An aspartate projects from a helix of the actinomycete lysine N-acyltransferase MbtK, at one end of an acidic site that runs past a pair of isoleucines into a loop. This site is the target of a 68-residue helical minibinder. The structures and binding effects described here are computed estimates that only experiments could confirm.

Target sequence: MEFRRTTRADFPLLARWLGTPHVARFWNHETTPEAIERDFGGSVDGTEPSDDFIVEDAGVPVGFIQRSRICDYADEHIELIALADAPQDALTIDYFIGEGAATGRGVGTRMIREFTDLCFADWPAASAIIVPVIAGNPASWKALAAAGYERIAEGHIPPDNPIDDGWHVVYRRDRS

Starting binder: MTEKERALEIIEANKKEVIGMIKEVRAQQEELGNDEDPEEGARLAARKGFLLAILLFLVLLNNAVEAL

Predicted structure:
């Protein structure tokens, strides 16, 4: 797969994916141009310490994945930090498969595995990647497990979608 | 209970207390709103930053104890 940096030309695609039921169910993100610019523009401009990527499979956009240092967003991650005892150098990732036809074909597992390798290559100081997933999203945490992540904790983290109870499973992959 | 297990329980209790304090500061920030009082906003941000540093230290201490 290819991981290319998100640009503003991608924002209509992101809005469409975030409005798709299987993505919206968990991300619960506004899809107006203003909301997309508010939440993704900083990464494009380099004013936010988040790396945001369009995921392409054989040249075709299929999904979105982002990474950041947990410590760069510590306020947003207080529950995760405490549940996982997250090291200062740990990364986290968040992702979705945007194209419904690409779901359920191991695309998510390949994306996570290859992106994990890219993260460790790009960030020699990172000792681990730690990922919280709402327990009611088994497609996501099964993909992490299949990509070599281990479940290390469970607990309440405020959910992105208020219909969720906030119970998360926490998965970790150490540098090999 | 081993000494290691007791130490980890103490660290866990303190992590929970610090998280509670951070949540209180978040609630105060929400009540204040944007640009309503810059001095109070700065005070709340500084307090939260200090509490986050304590939390990160408790995590570092936990990981050191776990490695024993």
């Amino acid at each position: 797969m290819e991981f290319r940096r998100t640009t503003r030309a991608d924002f209509p695609l992101l809005a469409r994916w975030l409005g798709t039921p299987h993505v919206a169910r968990f991300w619960n993100h506004e899809t107006t141009p203003e909301a997309i610019e508010r939440d993704f523009g900083g990464s494009v401009d380099g004013t936010e310490p988040s790396d945001d990527f369009i995921v392409e499979d054989a040249g075709v956009p299929v999904g979105f994945i982002q990474r950041s240092r947990i410590c760069d967003y510590a306020d947003e991650h207080i529950e995760l930090i405490a549940l996982a005892d997250a090291p200062q150098d740990a990364l986290t990732i968040d992702y979705f498969i945007g194209e419904g036809a690409a779901t359920g074909r191991g695309v998510g597992t390949r994306m996570i595995r290859e992106f994990t390798d890219l993260c460790f290559a790009d960030w020699p100081a990172a000792s681990a990647i730690i990922v919280p997933v709402i327990a009611g999203n088994p497609a996501s945490w099964k993909a992490l497990a299949a990509a070599g992540y281990e479940r290390i904790a469970e607990g309440h983290i405020p959910p992105d979608n208020p219909i969720d109870d906030g119970w998360h499973v926490v998965y970790r992959r150490d540098r090999s | 209970m081993t000494e290691k297990e007791r130490a980890l329980e103490i660290i866990e209790a303190n992590k929970k207390e610090v998280i509670g304090m951070i949540k209180e500061v978040r609630a105060q920030q929400e009540e204040l709103g944007n640009d309503e009082d810059p001095e109070e906003g700065a005070r709340l941000a500084a307090r939260k930053g200090f509490l986050l540093a304590i939390l990160l230290f408790l995590v570092l201490l936990n990981n050191a104890v776990e490695a024993l």

In the starting model, binder Arg26 and Lys48 pair with that aspartate, Asp75, while binder Lys15, Asn62 and Asn63 engage the target's loop at Asp85. Between these polar groups, hydrophobic binder side chains meet target Ile78 and Ile81. Each candidate makes one change to the incumbent, the best binder so far, and is compared with it.

## Candidate 1: position 56

The change p.Leu56Ala, in the binder's second helix, is predicted to be strongly advantageous. Leucine packs against target Ile81, whereas alanine only grazes target Gln88. The lost contact does not itself explain the gain, but the branched leucine may keep the helix from settling against the target. This candidate becomes the incumbent.

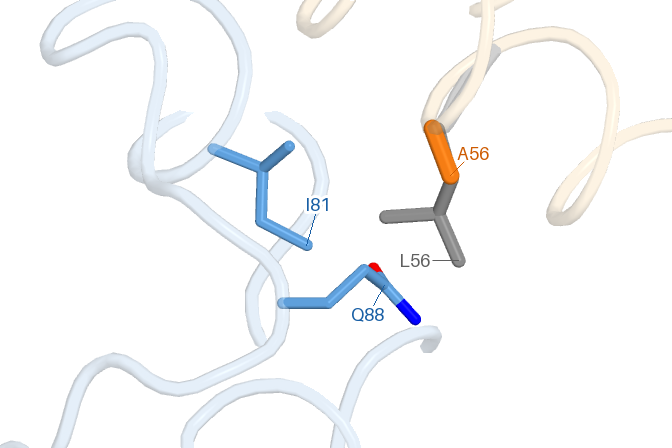
The p.Leu56Ala site, with the old side chain in gray, the new one in orange, and target Ile81 and Gln88 in blue. These views use one predicted model apiece and draw its polar contacts as dashes; the discussion ignores those that don't recur across predictions.

## Candidate 2: position 13

In the first helix, p.Ala13Glu is predicted to be tolerated, with no clear gain or loss. Neither residue makes a lasting contact with the target, so the added negative charge probably stays clear of the acidic site. The incumbent keeps Ala13.

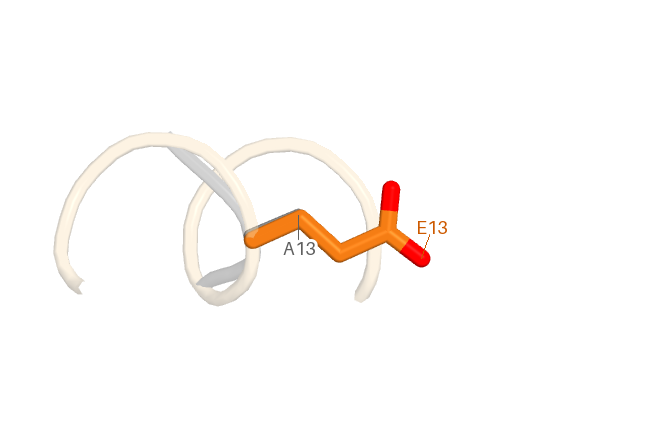
The p.Ala13Glu site, with no target residue near enough to be drawn.

## Candidate 3: position 59

With p.Val59Ala, the candidate is predicted to bind better. Valine, on the second helix, touches target Ile81, Asp85 and Ala86, while alanine rests on Asp85 alone. A smaller side chain may let the loop lie closer, and alanine is also the better helix former. The new incumbent carries both Ala56 and Ala59.

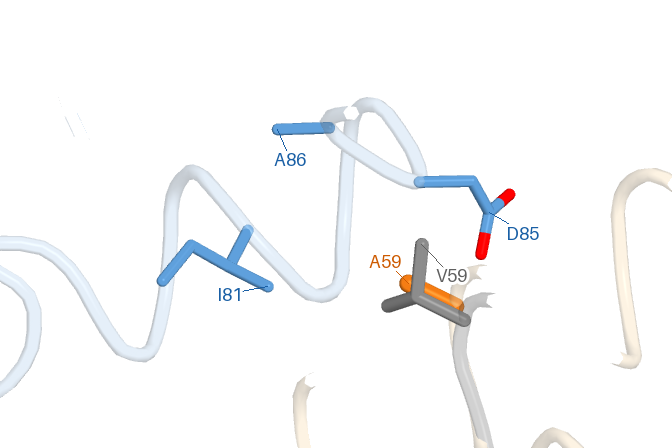
The p.Val59Ala change beside target Ile81, Asp85 and Ala86.

## Candidate 4: position 19

The change p.Ile19Val is predicted to leave binding about level. Both residues pack against target Ile78 from the first helix, and binder Arg26 now also leans on Ile78. Valine, one carbon smaller, appears sufficient for this hydrophobic contact, but Ile19 stays.

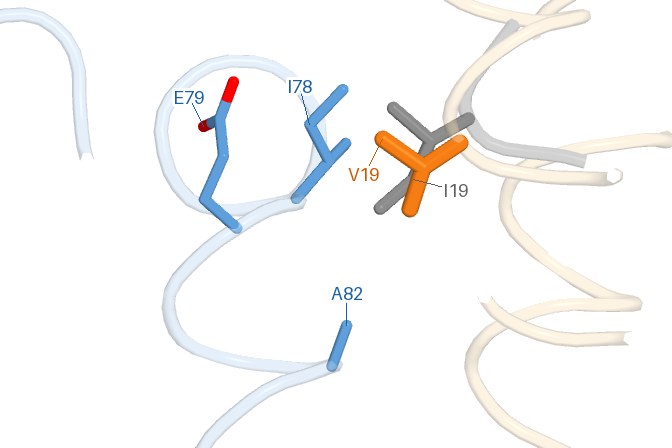
The p.Ile19Val change beside target Ile78, Glu79 and Ala82.

## Candidate 5: position 26

On the first helix, p.Arg26Glu is predicted to be severely damaging. The incumbent's arginine forms a salt bridge with target Asp75 and a hydrogen bond to its backbone. With glutamate, no reliable binding arrangement emerges. Losing those interactions is a likely cause, and placing one carboxylate near another may add repulsion. Arg26 is retained.

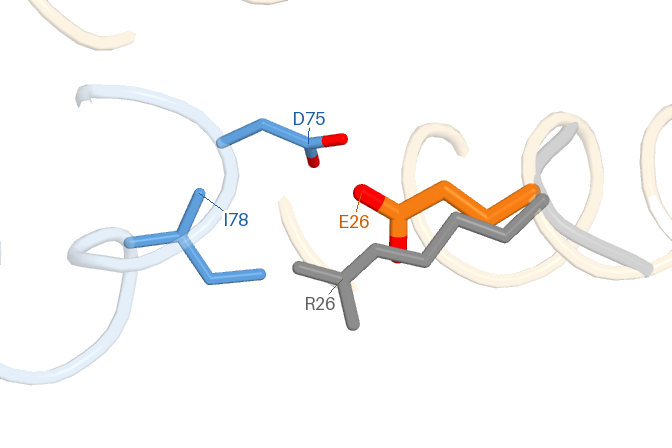
The p.Arg26Glu variant overlaid on the incumbent's pose, with target Asp75 and Ile78.

## Candidate 6: position 26

The p.Arg26Asn candidate is predicted to bind much worse. Its placement on the target is also uncertain. Asparagine can donate hydrogen bonds, but it is short and cannot form a salt bridge with target Asp75. Because it is neutral, the result suggests that losing arginine is costly even without repulsion. The change is discarded.

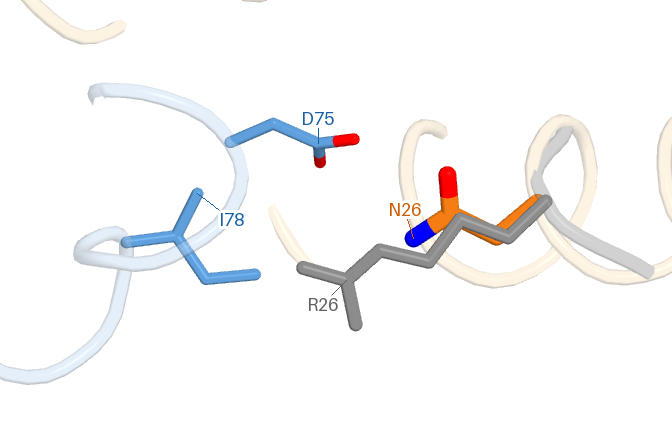
The p.Arg26Asn variant overlaid on the incumbent's pose, with target Asp75 and Ile78.

## Candidate 7: position 62

Near the end of the second helix, p.Asn62His is predicted to be neutral. Like asparagine, histidine lies against target Asp85 and hydrogen-bonds to it, which may explain the even result. Binder Glu12 also comes close to the like-charged Asp85, with no evident net penalty. The incumbent keeps Asn62.

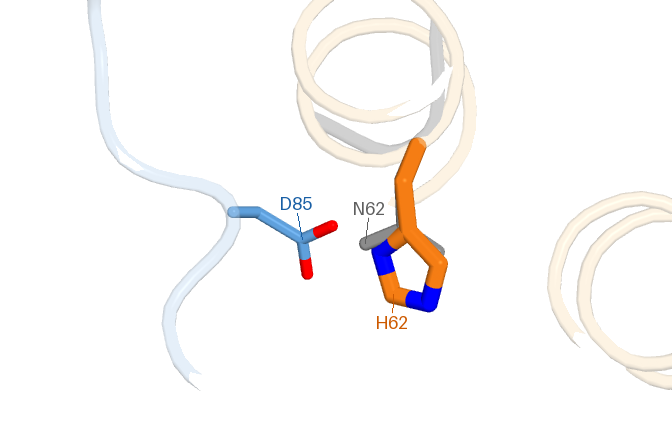
The p.Asn62His change beside target Asp85.

## Candidate 8: position 56

The change p.Ala56Ser is predicted to be tolerated, without improving on the incumbent. The serine hydroxyl turns a faint contact with target Gln88 into a hydrogen bond. Such a bond may merely replace those that both groups would otherwise make with water. Ala56 remains.

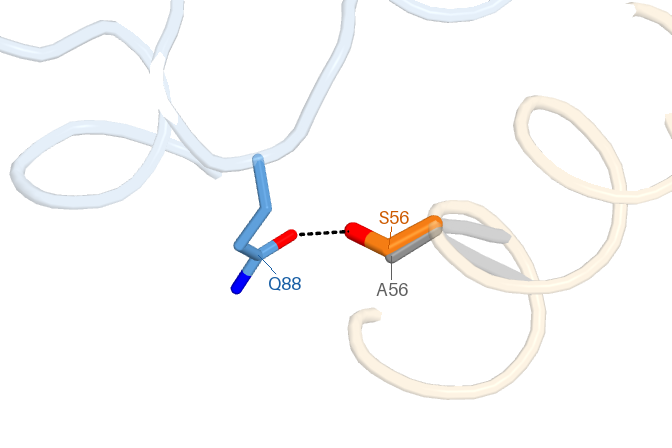
The p.Ala56Ser change beside target Gln88.

## Candidate 9: position 23

With p.Lys23Arg, binding is predicted to be essentially unchanged. Either residue reaches from the first helix to form a salt bridge with target Glu79, so the two long, positive side chains appear interchangeable here. Lys23 is kept.

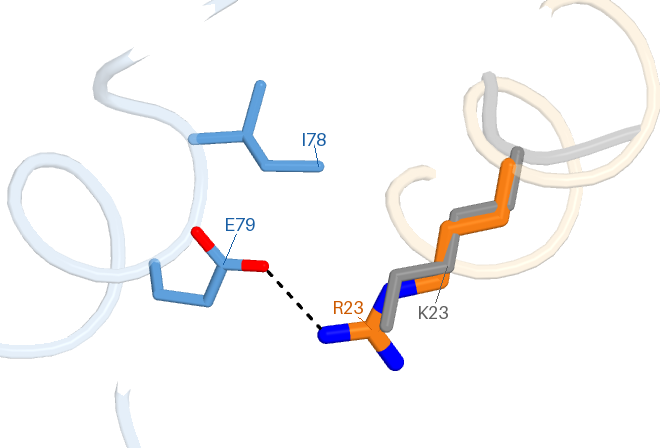
The p.Lys23Arg change beside target Ile78 and Glu79.

## Candidate 10: position 55

For p.Leu55Arg, the predicted effect is heavily damaging. In the incumbent, this second-helix leucine packs against target Ile78 and Ile81, and the arginine variant yields no dependable model of the complex. Although the site is acidic overall, this patch is hydrophobic, and burying a large charged group there is probably costly. Leu55 stays.

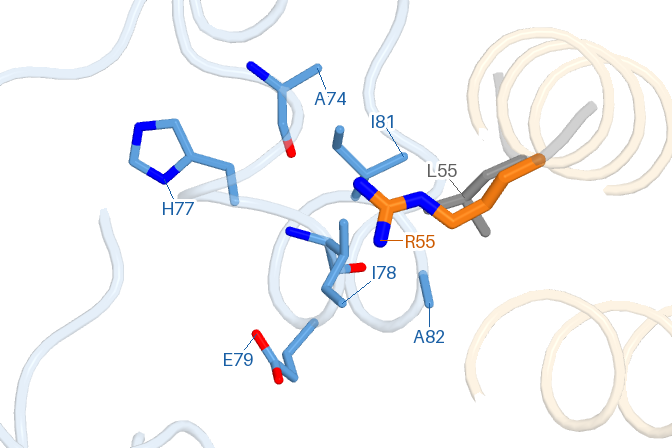
The p.Leu55Arg variant overlaid on the incumbent's pose, with target residues including Ile78 and Ile81.

## Candidate 11: position 56

The p.Ala56Gln candidate is predicted to bind about as well as the incumbent. Where alanine brushes only target Gln88, glutamine also lightly touches Cys71, Ala74 and Ile81. The salt bridge between binder Lys23 and target Glu79 disappears at no apparent net cost. Since glutamine fits, size alone is unlikely to explain leucine's poorer showing, and its branched shape may matter more. Ala56 is retained.

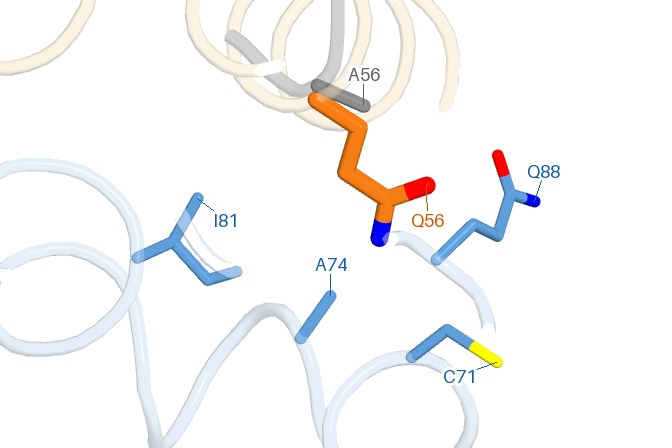
The p.Ala56Gln change beside target Cys71, Ala74, Ile81 and Gln88.

## Candidate 12: position 59

The change p.Ala59Leu is predicted to make the binder bind far worse. Alanine sits against target Asp85, whereas leucine packs on Ile81 and the binder adopts a different pose. The order of alanine, then valine, then leucine suggests a tight space that cannot take extra bulk without displacing the helix. Ala59 remains.

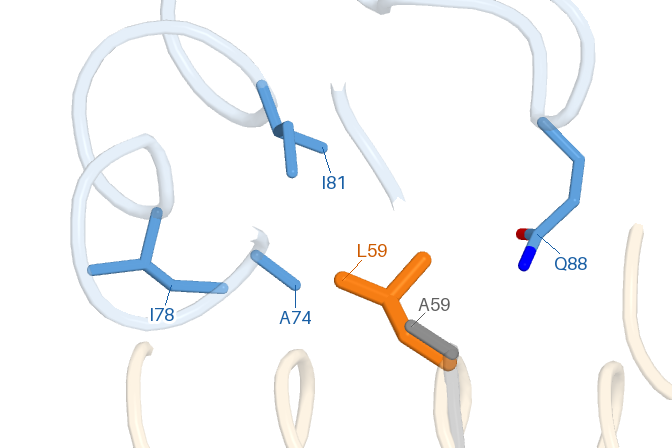
The p.Ala59Leu change, with the incumbent overlaid on the new pose beside target Ala74, Ile78, Ile81 and Gln88.

## Candidate 13: position 26

With p.Arg26His, the candidate is predicted to bind much worse. The model no longer settles on a trustworthy pose. Histidine is shorter than arginine and mostly uncharged at neutral pH. Like glutamate and asparagine, it probably lacks the reach and positive charge to engage both the side chain and backbone of target Asp75. Arg26 stays.

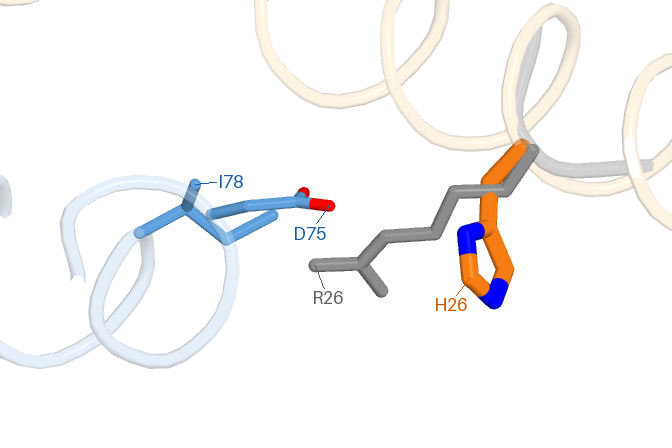
The p.Arg26His variant overlaid on the incumbent's pose, with target Asp75 and Ile78.

## Candidate 14: position 15

In the first helix, p.Lys15Tyr is predicted to be highly damaging. Lysine lies along target Ala82, hydrogen-bonds to its backbone and forms a salt bridge with Asp85. The tyrosine variant cannot be placed with confidence. A rigid, neutral ring seems a poor substitute for a flexible chain that carries a charge to the point where the target's helix meets the loop. Lys15 is kept.

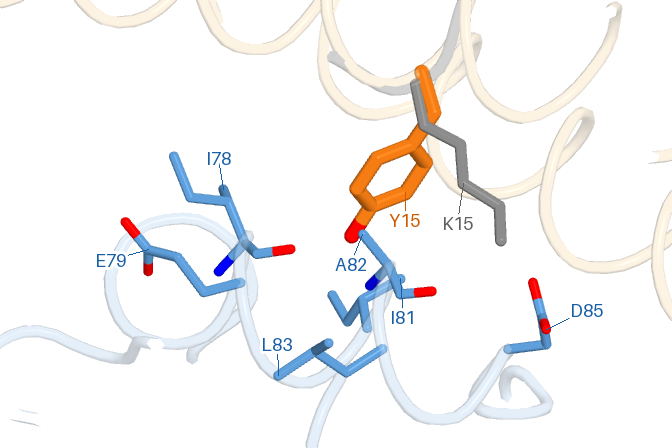
The p.Lys15Tyr variant overlaid on the incumbent's pose, with target residues including Ala82 and Asp85.

## Candidate 15: position 62

The change p.Asn62Phe is predicted to be very damaging. Asparagine hydrogen-bonds to target Asp85 and packs against it, but phenylalanine leaves the binding geometry unresolved. Histidine is tolerated here, so a ring as such is unlikely to be the problem. More probably, the larger, nonpolar ring offers the carboxylate no hydrogen-bond donor. Asn62 remains.

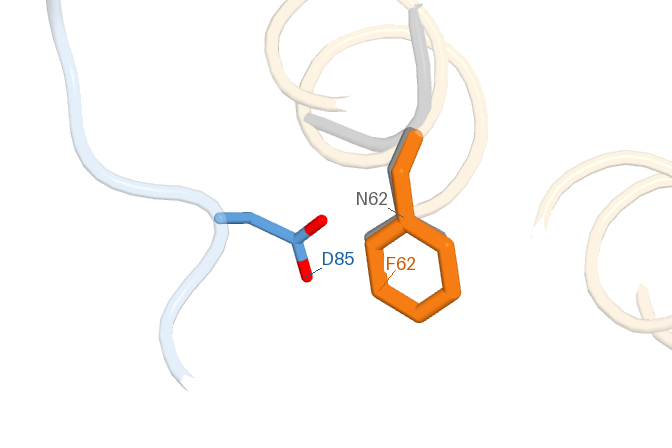
The p.Asn62Phe variant overlaid on the incumbent's pose, with target Asp85.

## Candidate 16: position 52

The p.Leu52Asn candidate is predicted to bind far worse. Leucine, on the second helix, covers target Ala74 and Asp75, and no convincing complex is obtained with asparagine. The smaller, polar residue probably gives up useful nonpolar packing and may also destabilize the binder's helix. The change is discarded.

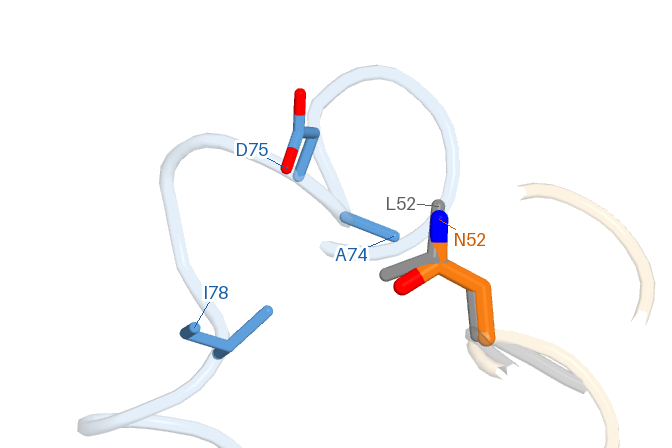
The p.Leu52Asn variant overlaid on the incumbent's pose, with target Ala74, Asp75 and Ile78.

## Candidate 17: position 48

On the second helix, p.Lys48Tyr is predicted to be severely damaging. Lysine packs against target Asp75 and forms a salt bridge with it, while the tyrosine variant has no well-defined position on the target. The lost charge, the added bulk or both may be responsible, and binder Arg26 apparently cannot compensate. Lys48 is retained.

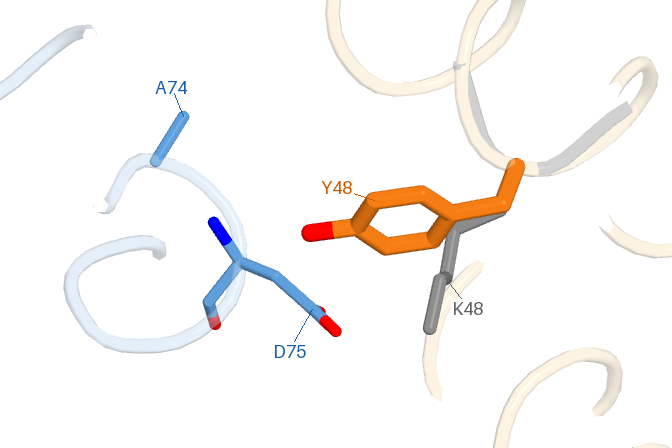
The p.Lys48Tyr variant overlaid on the incumbent's pose, with target Ala74 and Asp75.

## The resulting binder

The best design overall is candidate 3, which combines p.Leu56Ala and p.Val59Ala. It is predicted to bind far better than the starting binder, and its interface is modelled with confidence.

Final binder: MTEKERALEIIEANKKEVIGMIKEVRAQQEELGNDEDPEEGARLAARKGFLLAILAFLALLNNAVEAL

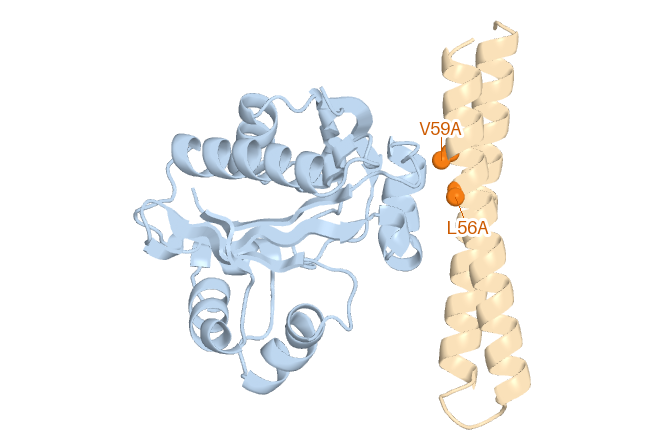
The final complex, with the target in pale blue, the binder in pale orange, and the changed side chains, Ala56 and Ala59, as orange spheres.

## What the target favors

The predictions favor long, positive side chains facing the target's aspartates: binder Arg26 and Lys48 at Asp75, and binder Lys15 at Asp85. Position 62 suits a hydrogen-bond donor for Asp85, either asparagine or histidine. Binder Asn63 bonds to the backbone of the same aspartate, although no candidate tests it. The salt bridge from position 23 to target Glu79 accepts lysine or arginine and appears less important.

Between the charged ends, the models favor aliphatic packing. Binder Leu55 covers target Ile78 and Ile81, and binder Leu52 covers Ala74 and Asp75. Isoleucine or valine at position 19, together with the untested binder Ile22, also meets target Ile78. Position 59 does best with alanine, while position 56 takes alanine, serine or glutamine about equally.

The predictions argue against leucine at 56, added bulk at 59, polar or charged replacements for Leu52 and Leu55, and any loss of the positive charges or the position 62 donor facing the aspartates. Additional contacts are no sure guide here, since both predicted gains come from making a side chain smaller.